Interviewer: The target is a threonyl/alanyl tRNA synthetase SAD domain-containing protein from Parabasalia.

Its sequence: MSHKNYDPPMHTTEHILNRTMDNIFKCGRSIGTHLEKKKSKCDYPLNRDLTPEEKKLIENTVNGVLAKNLEVKAIFLPPAEAAKLVDISKLPEGATDADIRIIQIGDYDNCACIGPHVAKTGDIKGRFKITSTSLEQNGICRIRWTCK

The starting nanobody, numbered sequentially along its chain: QVQLVESGGGLVQAGDSLRLSCAASGRTDNIGAMAWFRQAPGKEREFVAAIILVEEKTYYADSVRGRFTISKDNAKNTVNLRMNSLKSEDTAIYYCAAIDYGYRFSFRPQDEYDYWGQGTQVTVSS

The two are predicted to dock like this:
């Protein structure tokens, strides 16, 4: 059986992109993500495409965060503590008695998430680049990107 | 598509030990966590144990803590449940389940799990 792990640099970069998109547009995190070693995509319900200026802002912001060499760590918190860091409104009823796994990227992002990450954002050897964007059906803005 | 196949069930006496295995096949590259659930006759399916595969962080239902151990075997692409000191109330169909990588808040609710096996029967006689 073949087993391939998520590419940690791309996964960590995806979290940074999500926070960046939410900061700029208040659109939340990607609702459709595909991560590959050489290219990836994320989907956001923006109901429009991005302008060239917006693409540059996103690229500069994400690369700026990567360059800060932020620590990336998994922490486990009870729901009451986790609610201070992430939106736990989607927790199923009766599922409040176990720790929530949160990936922290310095003081920039917190996300309840499963998957591998780099130890520090400076370990990511590439530069984040948006290769294309498009407005898909149903108002989804698709961002295709690399981090080479 | 991920396929999960449980094995190791059977009939045992109270106090015995038993080891269940769950083999994952198909597109397993992005499985983030695996778990065991069980369903006794006339009861709702309940959480037994889970493991987050990267950190090997484990979670147990109170009813099995200290008696059951969940672990992974990377060489065989399997997750195991070693069940010690079995009791008649452990009688159930045991199901393996798995979650893809992604945004996840909890590992106990069955609705969090993307993939399910067909189950293996464990019967503990007194």
């Amino acid at each position: 059986m073949s087993h391939k792990n998520y590419d940690p640099p791309m996964h960590t970069t995806e979290h940074i992109l999500n926070r960046t998109m939410d900061n700029i547009f208040k659109c939340g995190r990607s609702i459709g993500t595909h991560l590959e070693k050489k290219k990836s995509k994320c989907d956001y319900p923006l109901n429009r495409d991005l302008t060239p200026e917006e693409k540059k802002l996103i690229e500069n912001t994400v690369n700026g965060v990567l360059a800060k060499n932020l620590e990336v760590k998994a922490i486990f918190l009870p729901p009451a503590e986790a609610a201070k860091l992430v939106d736990i409104s989607k927790l199923p009823e009766g599922a409040t008695d176990a720790d929530i796994r949160i990936i922290q990227i310095g003081d920039y992002d917190n996300c309840a998430c499963i998957g591998p990450h780099v130890a520090k954002t400076g370990d990511i050897k590439g530069r984040f680049k948006i290769t294309s964007t498009s407005l898909e059906q149903n108002g989804i803005c698709r961002i295709r990107w690399t981090c080479k | 598509q991920v396929q999960l196949v449980e094995s190791g069930g059977g009939l045992v006496q109270a106090g015995d030990s038993l080891r269940l295995s769950c083999a994952a096949s198909g597109r397993t590259d992005n499985i983030g966590a695996m778990a065991w659930f069980r369903q006794a006759p006339g009861k709702e399916r309940e959480f037994v144990a889970a493991i987050i595969l990267v950190e090997e962080k484990t979670y147990y239902a109170d009813s099995v803590r200290g008696r059951f151990t969940i672990s992974k075997d990377n060489a065989k692409n399997t997750v195991n449940l070693r069940m010690n000191s079995l009791k008649s109330e452990d009688t159930a169909i045991y199901y393996c389940a798995a979650i893809d990588y992604g945004y996840r808040f909890s590992f106990r609710p069955q609705d969090e799990y993307d993939y399910w096996g067909q189950g293996t029967q464990v019967t503990v006689s007194s």

Designer: All structures and binding changes here come from computational predictions, not measurements.

Interviewer: Would R108Y in the binder be likely to compromise its hold on the target?

Designer: Unlikely; the predicted hold stays about the same. In the binder's CDR3 loop, Arg108 forms a salt bridge with target Asp97, whereas tyrosine rests against target Ala98. That bridge seems replaceable. The starting design remains our reference, the best so far, on which the next round builds.

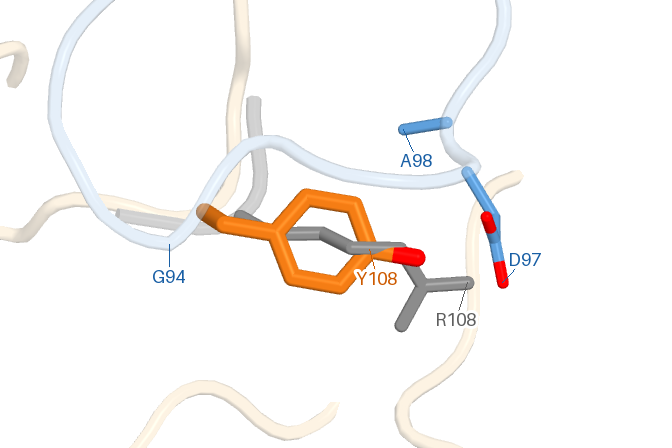
R108Y near target Gly94, Asp97 and Ala98, with the old side chain gray, the new one orange and target residues blue. Here and below, any dashes link polar atoms that lie close in one sampled model; a bond that most other predictions lack is treated as absent in the text.

Interviewer: Suppose I claim that K57Y/F105V binds better than the reference. Do you agree?

Designer: I agree; it is predicted to bind far better and becomes the reference. In CDR2, Tyr57 keeps lysine's contact with target Phe76 and adds packing and a hydrogen bond to target Asp99. A ring bearing a hydroxyl suits that pairing of aromatic and acidic neighbours. In CDR3, Phe105 lies against target Leu91 and Ala112, which the smaller valine only grazes. The substitutions arrive together, so neither gets sole credit.

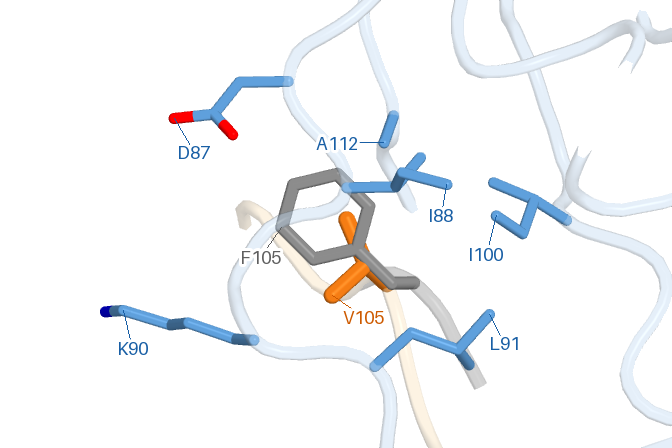
F105V among target Asp87, Lys90, Leu91, Ile100 and Ala112.

Interviewer: Is E55D neutral as far as binding goes?

Designer: No, it is predicted to be beneficial, and it joins the reference. Both acids at this CDR2 position touch target Phe76 and form a salt bridge with target Arg101. Aspartate is one carbon shorter and may hold that pairing with less flexibility. Elsewhere, binder Ile99 gains contact with target Ile114, while binder Ile52 leaves target Phe76.

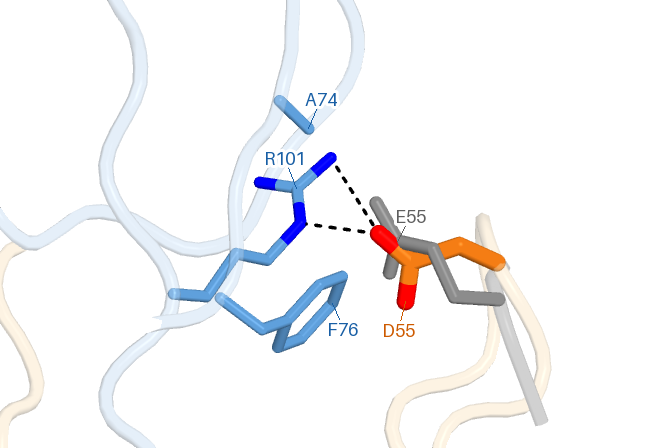
E55D beside target Ala74, Phe76 and Arg101.

Interviewer: Tighter or looser binding after I52V/V54G?

Designer: Much looser in the prediction, so the reference stands. Both substitutions shorten CDR2 side chains. Ile52 reaches target Arg101 and Ile114, but valine keeps only the latter. Binder Val54 brushes target Arg101, Gly115 and Pro116, while glycine makes no lasting contact. Lost nonpolar packing and a more flexible loop could both contribute.

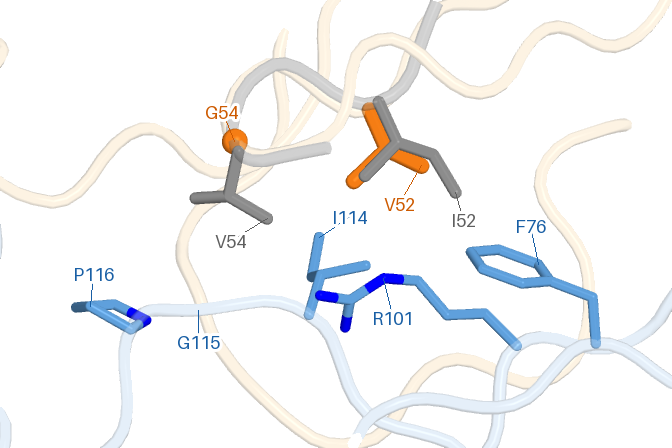
I52V/V54G with target Phe76, Arg101, Ile114, Gly115 and Pro116.

Interviewer: Is the D111E variant going to bind the target worse?

Designer: No, it is expected to bind about equally, and Asp111 stays. Neither acid at this CDR3 position touches the target consistently. The salt bridge from binder Arg108 to target Asp97 disappears, again suggesting that it contributes little.

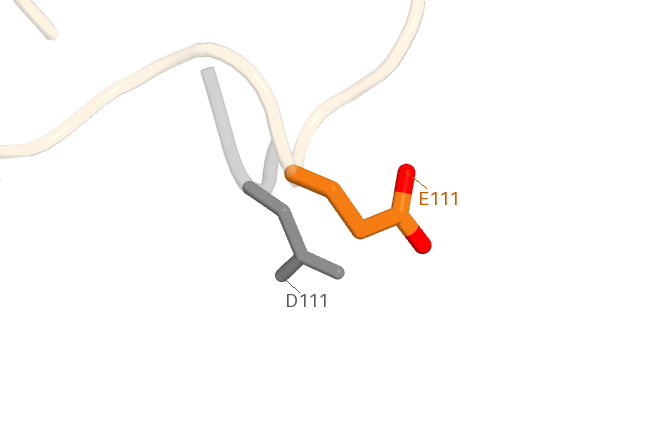
D111E, with no target residue close enough to be drawn.

Interviewer: Would you call R108K favourable or unfavourable for binding?

Designer: Neither; it looks neutral in the model, so the reference is unchanged. Lysine preserves arginine's positive charge and its salt bridge with target Asp97.

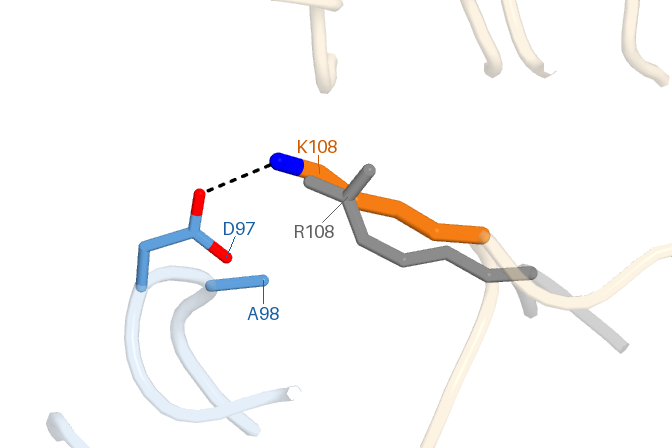
R108K near target Asp97 and Ala98.

Interviewer: Would D55F/Y59F be likely to weaken the binder's hold?

Designer: Yes, the predicted hold is far weaker, and neither substitution is kept. In the reference's CDR2, Asp55 pairs with target Arg101, while binder Tyr59 lies against target Ala98 and Asp99 and hydrogen-bonds to the latter's backbone. The phenylalanines remove both the charge and the hydroxyl. That could explain the loss, but the variant cannot be placed reliably on the target, so its contacts are unknown.

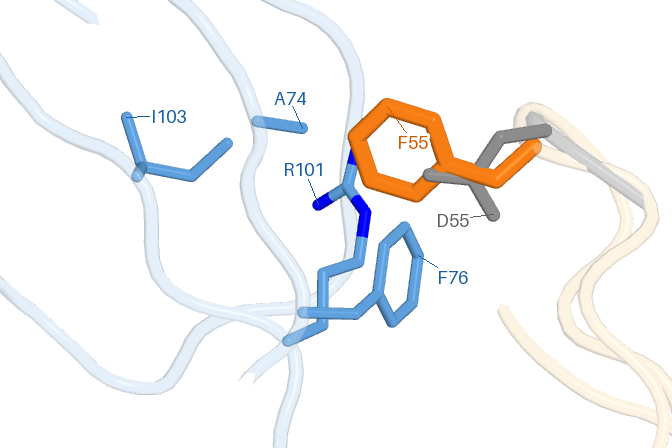
D55F, with the variant laid onto the earlier design's pose, near target Ala74, Phe76, Arg101 and Ile103.

Interviewer: My claim is that V54I/R108K is a better binder than the reference. Agree or disagree?

Designer: Agree; predicted binding improves, and both substitutions enter the reference. Where binder Val54 only skims the surface, the larger isoleucine settles against the nonpolar ring of target Pro116. Binder Tyr101 also gains a backbone hydrogen bond to target Tyr6. Binder Lys108 retains the bridge to target Asp97, and since R108K alone looks neutral, V54I probably supplies the gain.

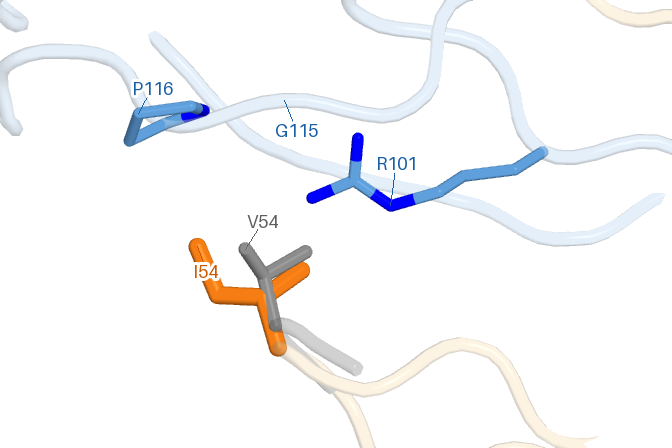
V54I beside target Arg101, Gly115 and Pro116.

Interviewer: Is D55G/V105F a neutral change?

Designer: No, it is predicted to be strongly detrimental, so we keep the reference. Glycine removes the acid that pairs with target Arg101 and touches target Phe76. Phenylalanine restores bulk where binder Val105 now fits against target Lys90 and Leu91. Either could hurt, and the model finds no trustworthy arrangement of the complex from which to read new contacts.

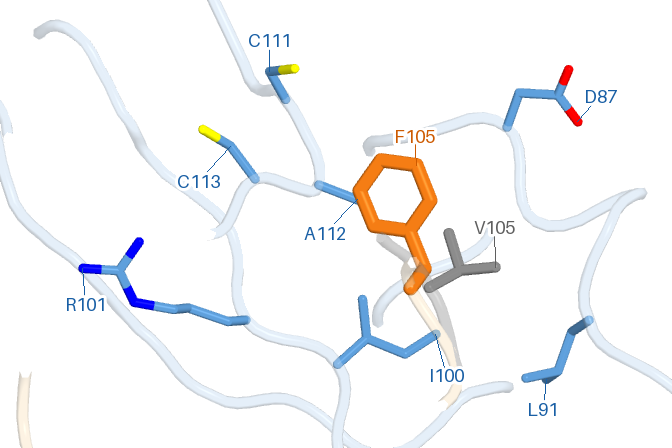
V105F, with the variant laid onto the earlier design's pose, near target Asp87, Leu91, Ile100 and Ala112.

Interviewer: Does Y101L/G102S make binding tighter or looser?

Designer: Far looser, as modelled, and the pair is dropped. In CDR3, Tyr101 spans target Tyr6, Ile114, Gly115 and Pro116, but leucine reaches only Ile114 and Gly115. Binder Gly102 makes a backbone-to-backbone hydrogen bond with target Ile114, whereas serine merely brushes target Thr33, His34 and Leu35. The binder shifts, and its other losses include the backbone bond from its Arg104 to target Ala112. Close backbone pairing may need glycine's small size, though this round cannot separate that from losing the ring.

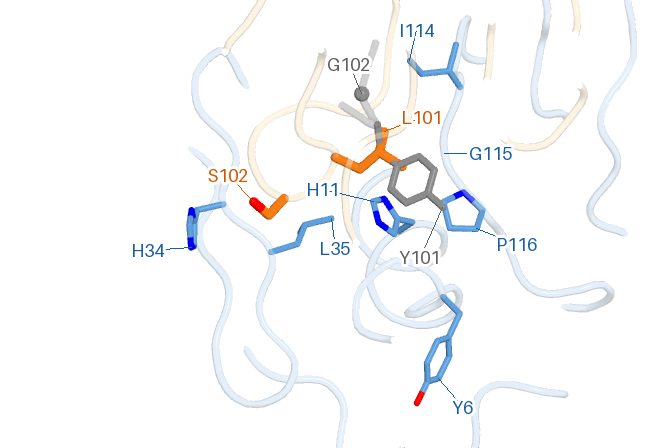
Y101L/G102S with target Tyr6, His34, Leu35, Ile114, Gly115 and Pro116.

Interviewer: Will Y57R/V105F bind the target worse?

Designer: Yes, far worse by prediction, so the reference stays. Binder Arg57 still touches target Phe76 and trades tyrosine's hydrogen bond to target Asp99 for a salt bridge. Binder Phe105 contacts target Leu91 and Ala112 instead of Lys90 and Leu91. Other contacts go, including binder Asp55's packing against target Arg101 and the bridge from framework Arg65 to target Asp97. A new salt bridge need not improve the whole interface.

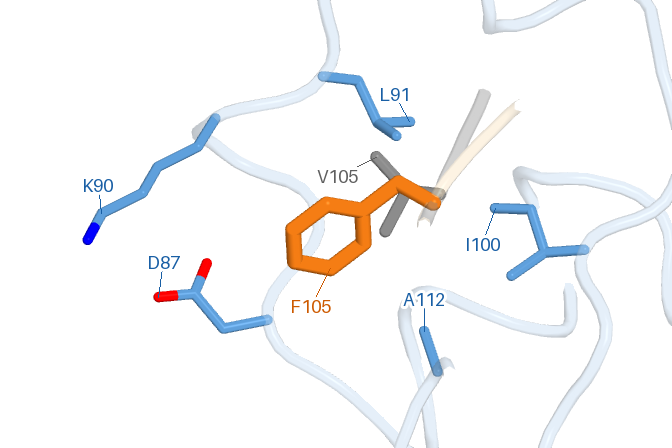
V105F among target Asp87, Lys90, Leu91, Ile100 and Ala112.

Interviewer: Is I99Y favourable or unfavourable?

Designer: Unfavourable in the model, so Ile99 remains. This CDR3 isoleucine rests on target Ile114, while tyrosine finds no stable contact. The backbone bonds to target Tyr6 and Ala112 also vanish, as does binder Arg65's salt bridge. The larger ring may fit poorly and disturb the loop.

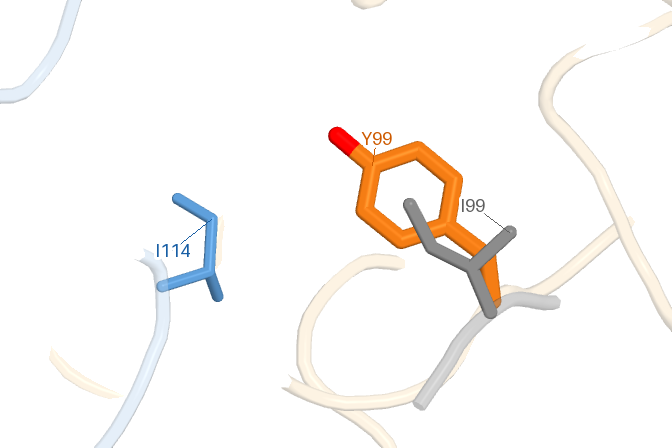
I99Y near target Ile114.

Interviewer: Would N30V/P109L compromise the hold?

Designer: Yes, it is predicted to, and neither is carried forward. In CDR1, Asn30 hydrogen-bonds to the backbone of target Lys4 and touches target Tyr6. Valine's side chain cannot make that bond and scarcely reaches Lys4. In CDR3, Leu109 keeps proline's contact with target Pro92. The lost polar bond is the more visible cause, but losing proline's rigidity could matter too.

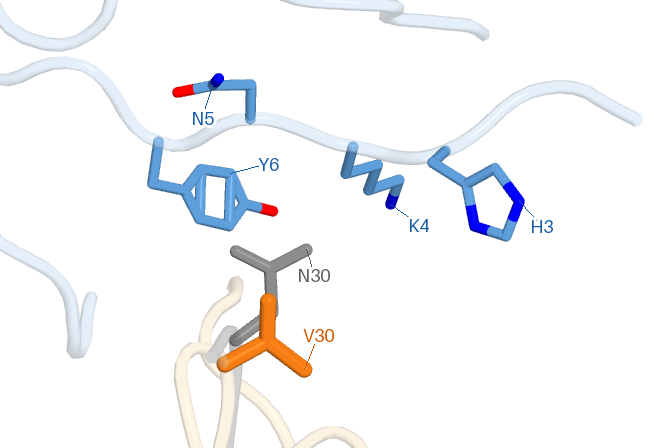
N30V beside target His3, Lys4, Asn5 and Tyr6.

Interviewer: Say I claim that D29Y/D55E beats the reference. Do you agree?

Designer: I disagree; its computed binding is worse, and the reference holds. In CDR1, Asp29 hydrogen-bonds to target His3, whereas tyrosine only lies against target His3 and Asn5. Binder Glu55 retains the contacts with target Phe76 and Arg101, but the backbone bond to target Tyr6 is lost. Reversing the helpful E55D probably costs something, which leaves the effect of D29Y uncertain.

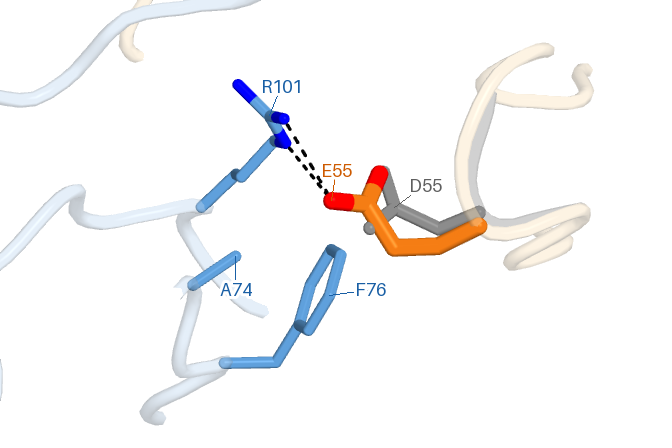
D55E beside target Ala74, Phe76 and Arg101.

Interviewer: Is Y101V neutral for binding?

Designer: No, it is predicted to be detrimental, so binder Tyr101 stays. Valine still touches target Tyr6, Gly115 and Pro116, but loses the packing against target Ile114 and the backbone bond to Tyr6. Covering this whole patch seems to take tyrosine's broad ring.

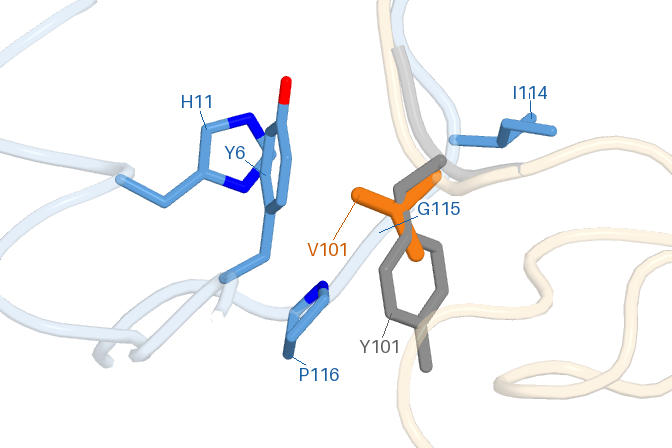
Y101V with target Tyr6, His11, Ile114, Gly115 and Pro116.

Interviewer: Tighter or looser after F107N?

Designer: Much looser, the model predicts, and it is not kept. In CDR3, Phe107 lies against target Ile114, while the small, polar asparagine makes no persistent contact. The binder shifts, losing its Arg104 backbone bond to target Ala112 and its Arg65 bridge to target Asp97. The ring's hydrophobic contact probably helps seat the loop.

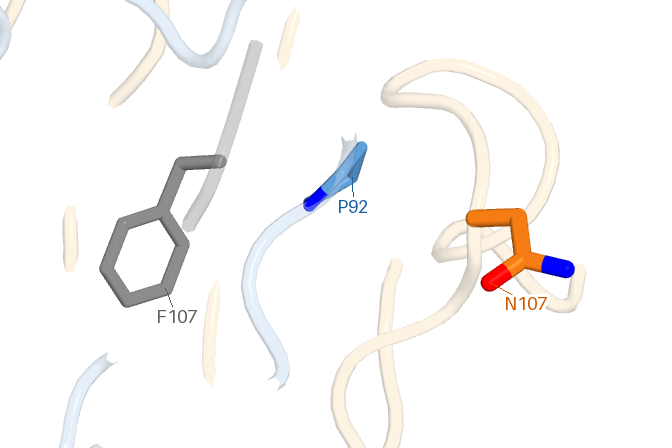
F107N, with the old binder laid onto the new pose, near target Pro92.

Interviewer: Which design comes out best overall?

Designer: The one carrying V54I/E55D/K57Y/F105V/R108K. It has a confidently modelled interface and is predicted to bind far better than the start.

Its sequence: QVQLVESGGGLVQAGDSLRLSCAASGRTDNIGAMAWFRQAPGKEREFVAAIILIDEYTYYADSVRGRFTISKDNAKNTVNLRMNSLKSEDTAIYYCAAIDYGYRVSFKPQDEYDYWGQGTQVTVSS

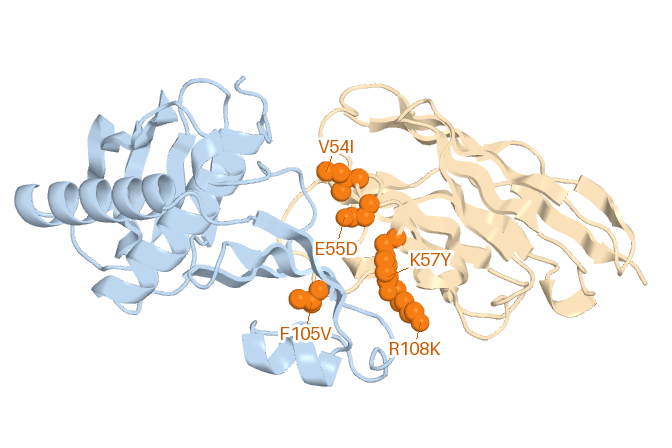
The whole final complex, with the target pale blue, the binder pale orange and side chains that differ from the start as orange spheres.

Interviewer: What does this target want from a binder?

Designer: The predictions favour a CDR3 whose Gly102 and Arg104 pair with the backbones of target Ile114 and Ala112. Binder Ile99, Tyr101 and Phe107 surround that target isoleucine with aliphatic and aromatic surface. Compact Val105 accompanies the better designs, though its effect is never isolated.

In CDR2, they favour isoleucines at 52 and 54 for packing, a short acid at 55 facing target Arg101, and tyrosines at 57 and 59 bonding to target Asp99. In CDR1, polar Asp29 and Asn30 suit target His3 and Lys4. Apart from binder positions 54 and 55, these preferences rest on paired substitutions.

Binder positions 108 and 111 tolerate the replacements tried. The predictions argue against shrinking the binder's rings at 101 and 107, putting a bulky ring at 99, or making combined changes that strip CDR2 of its packing or its acid at 55.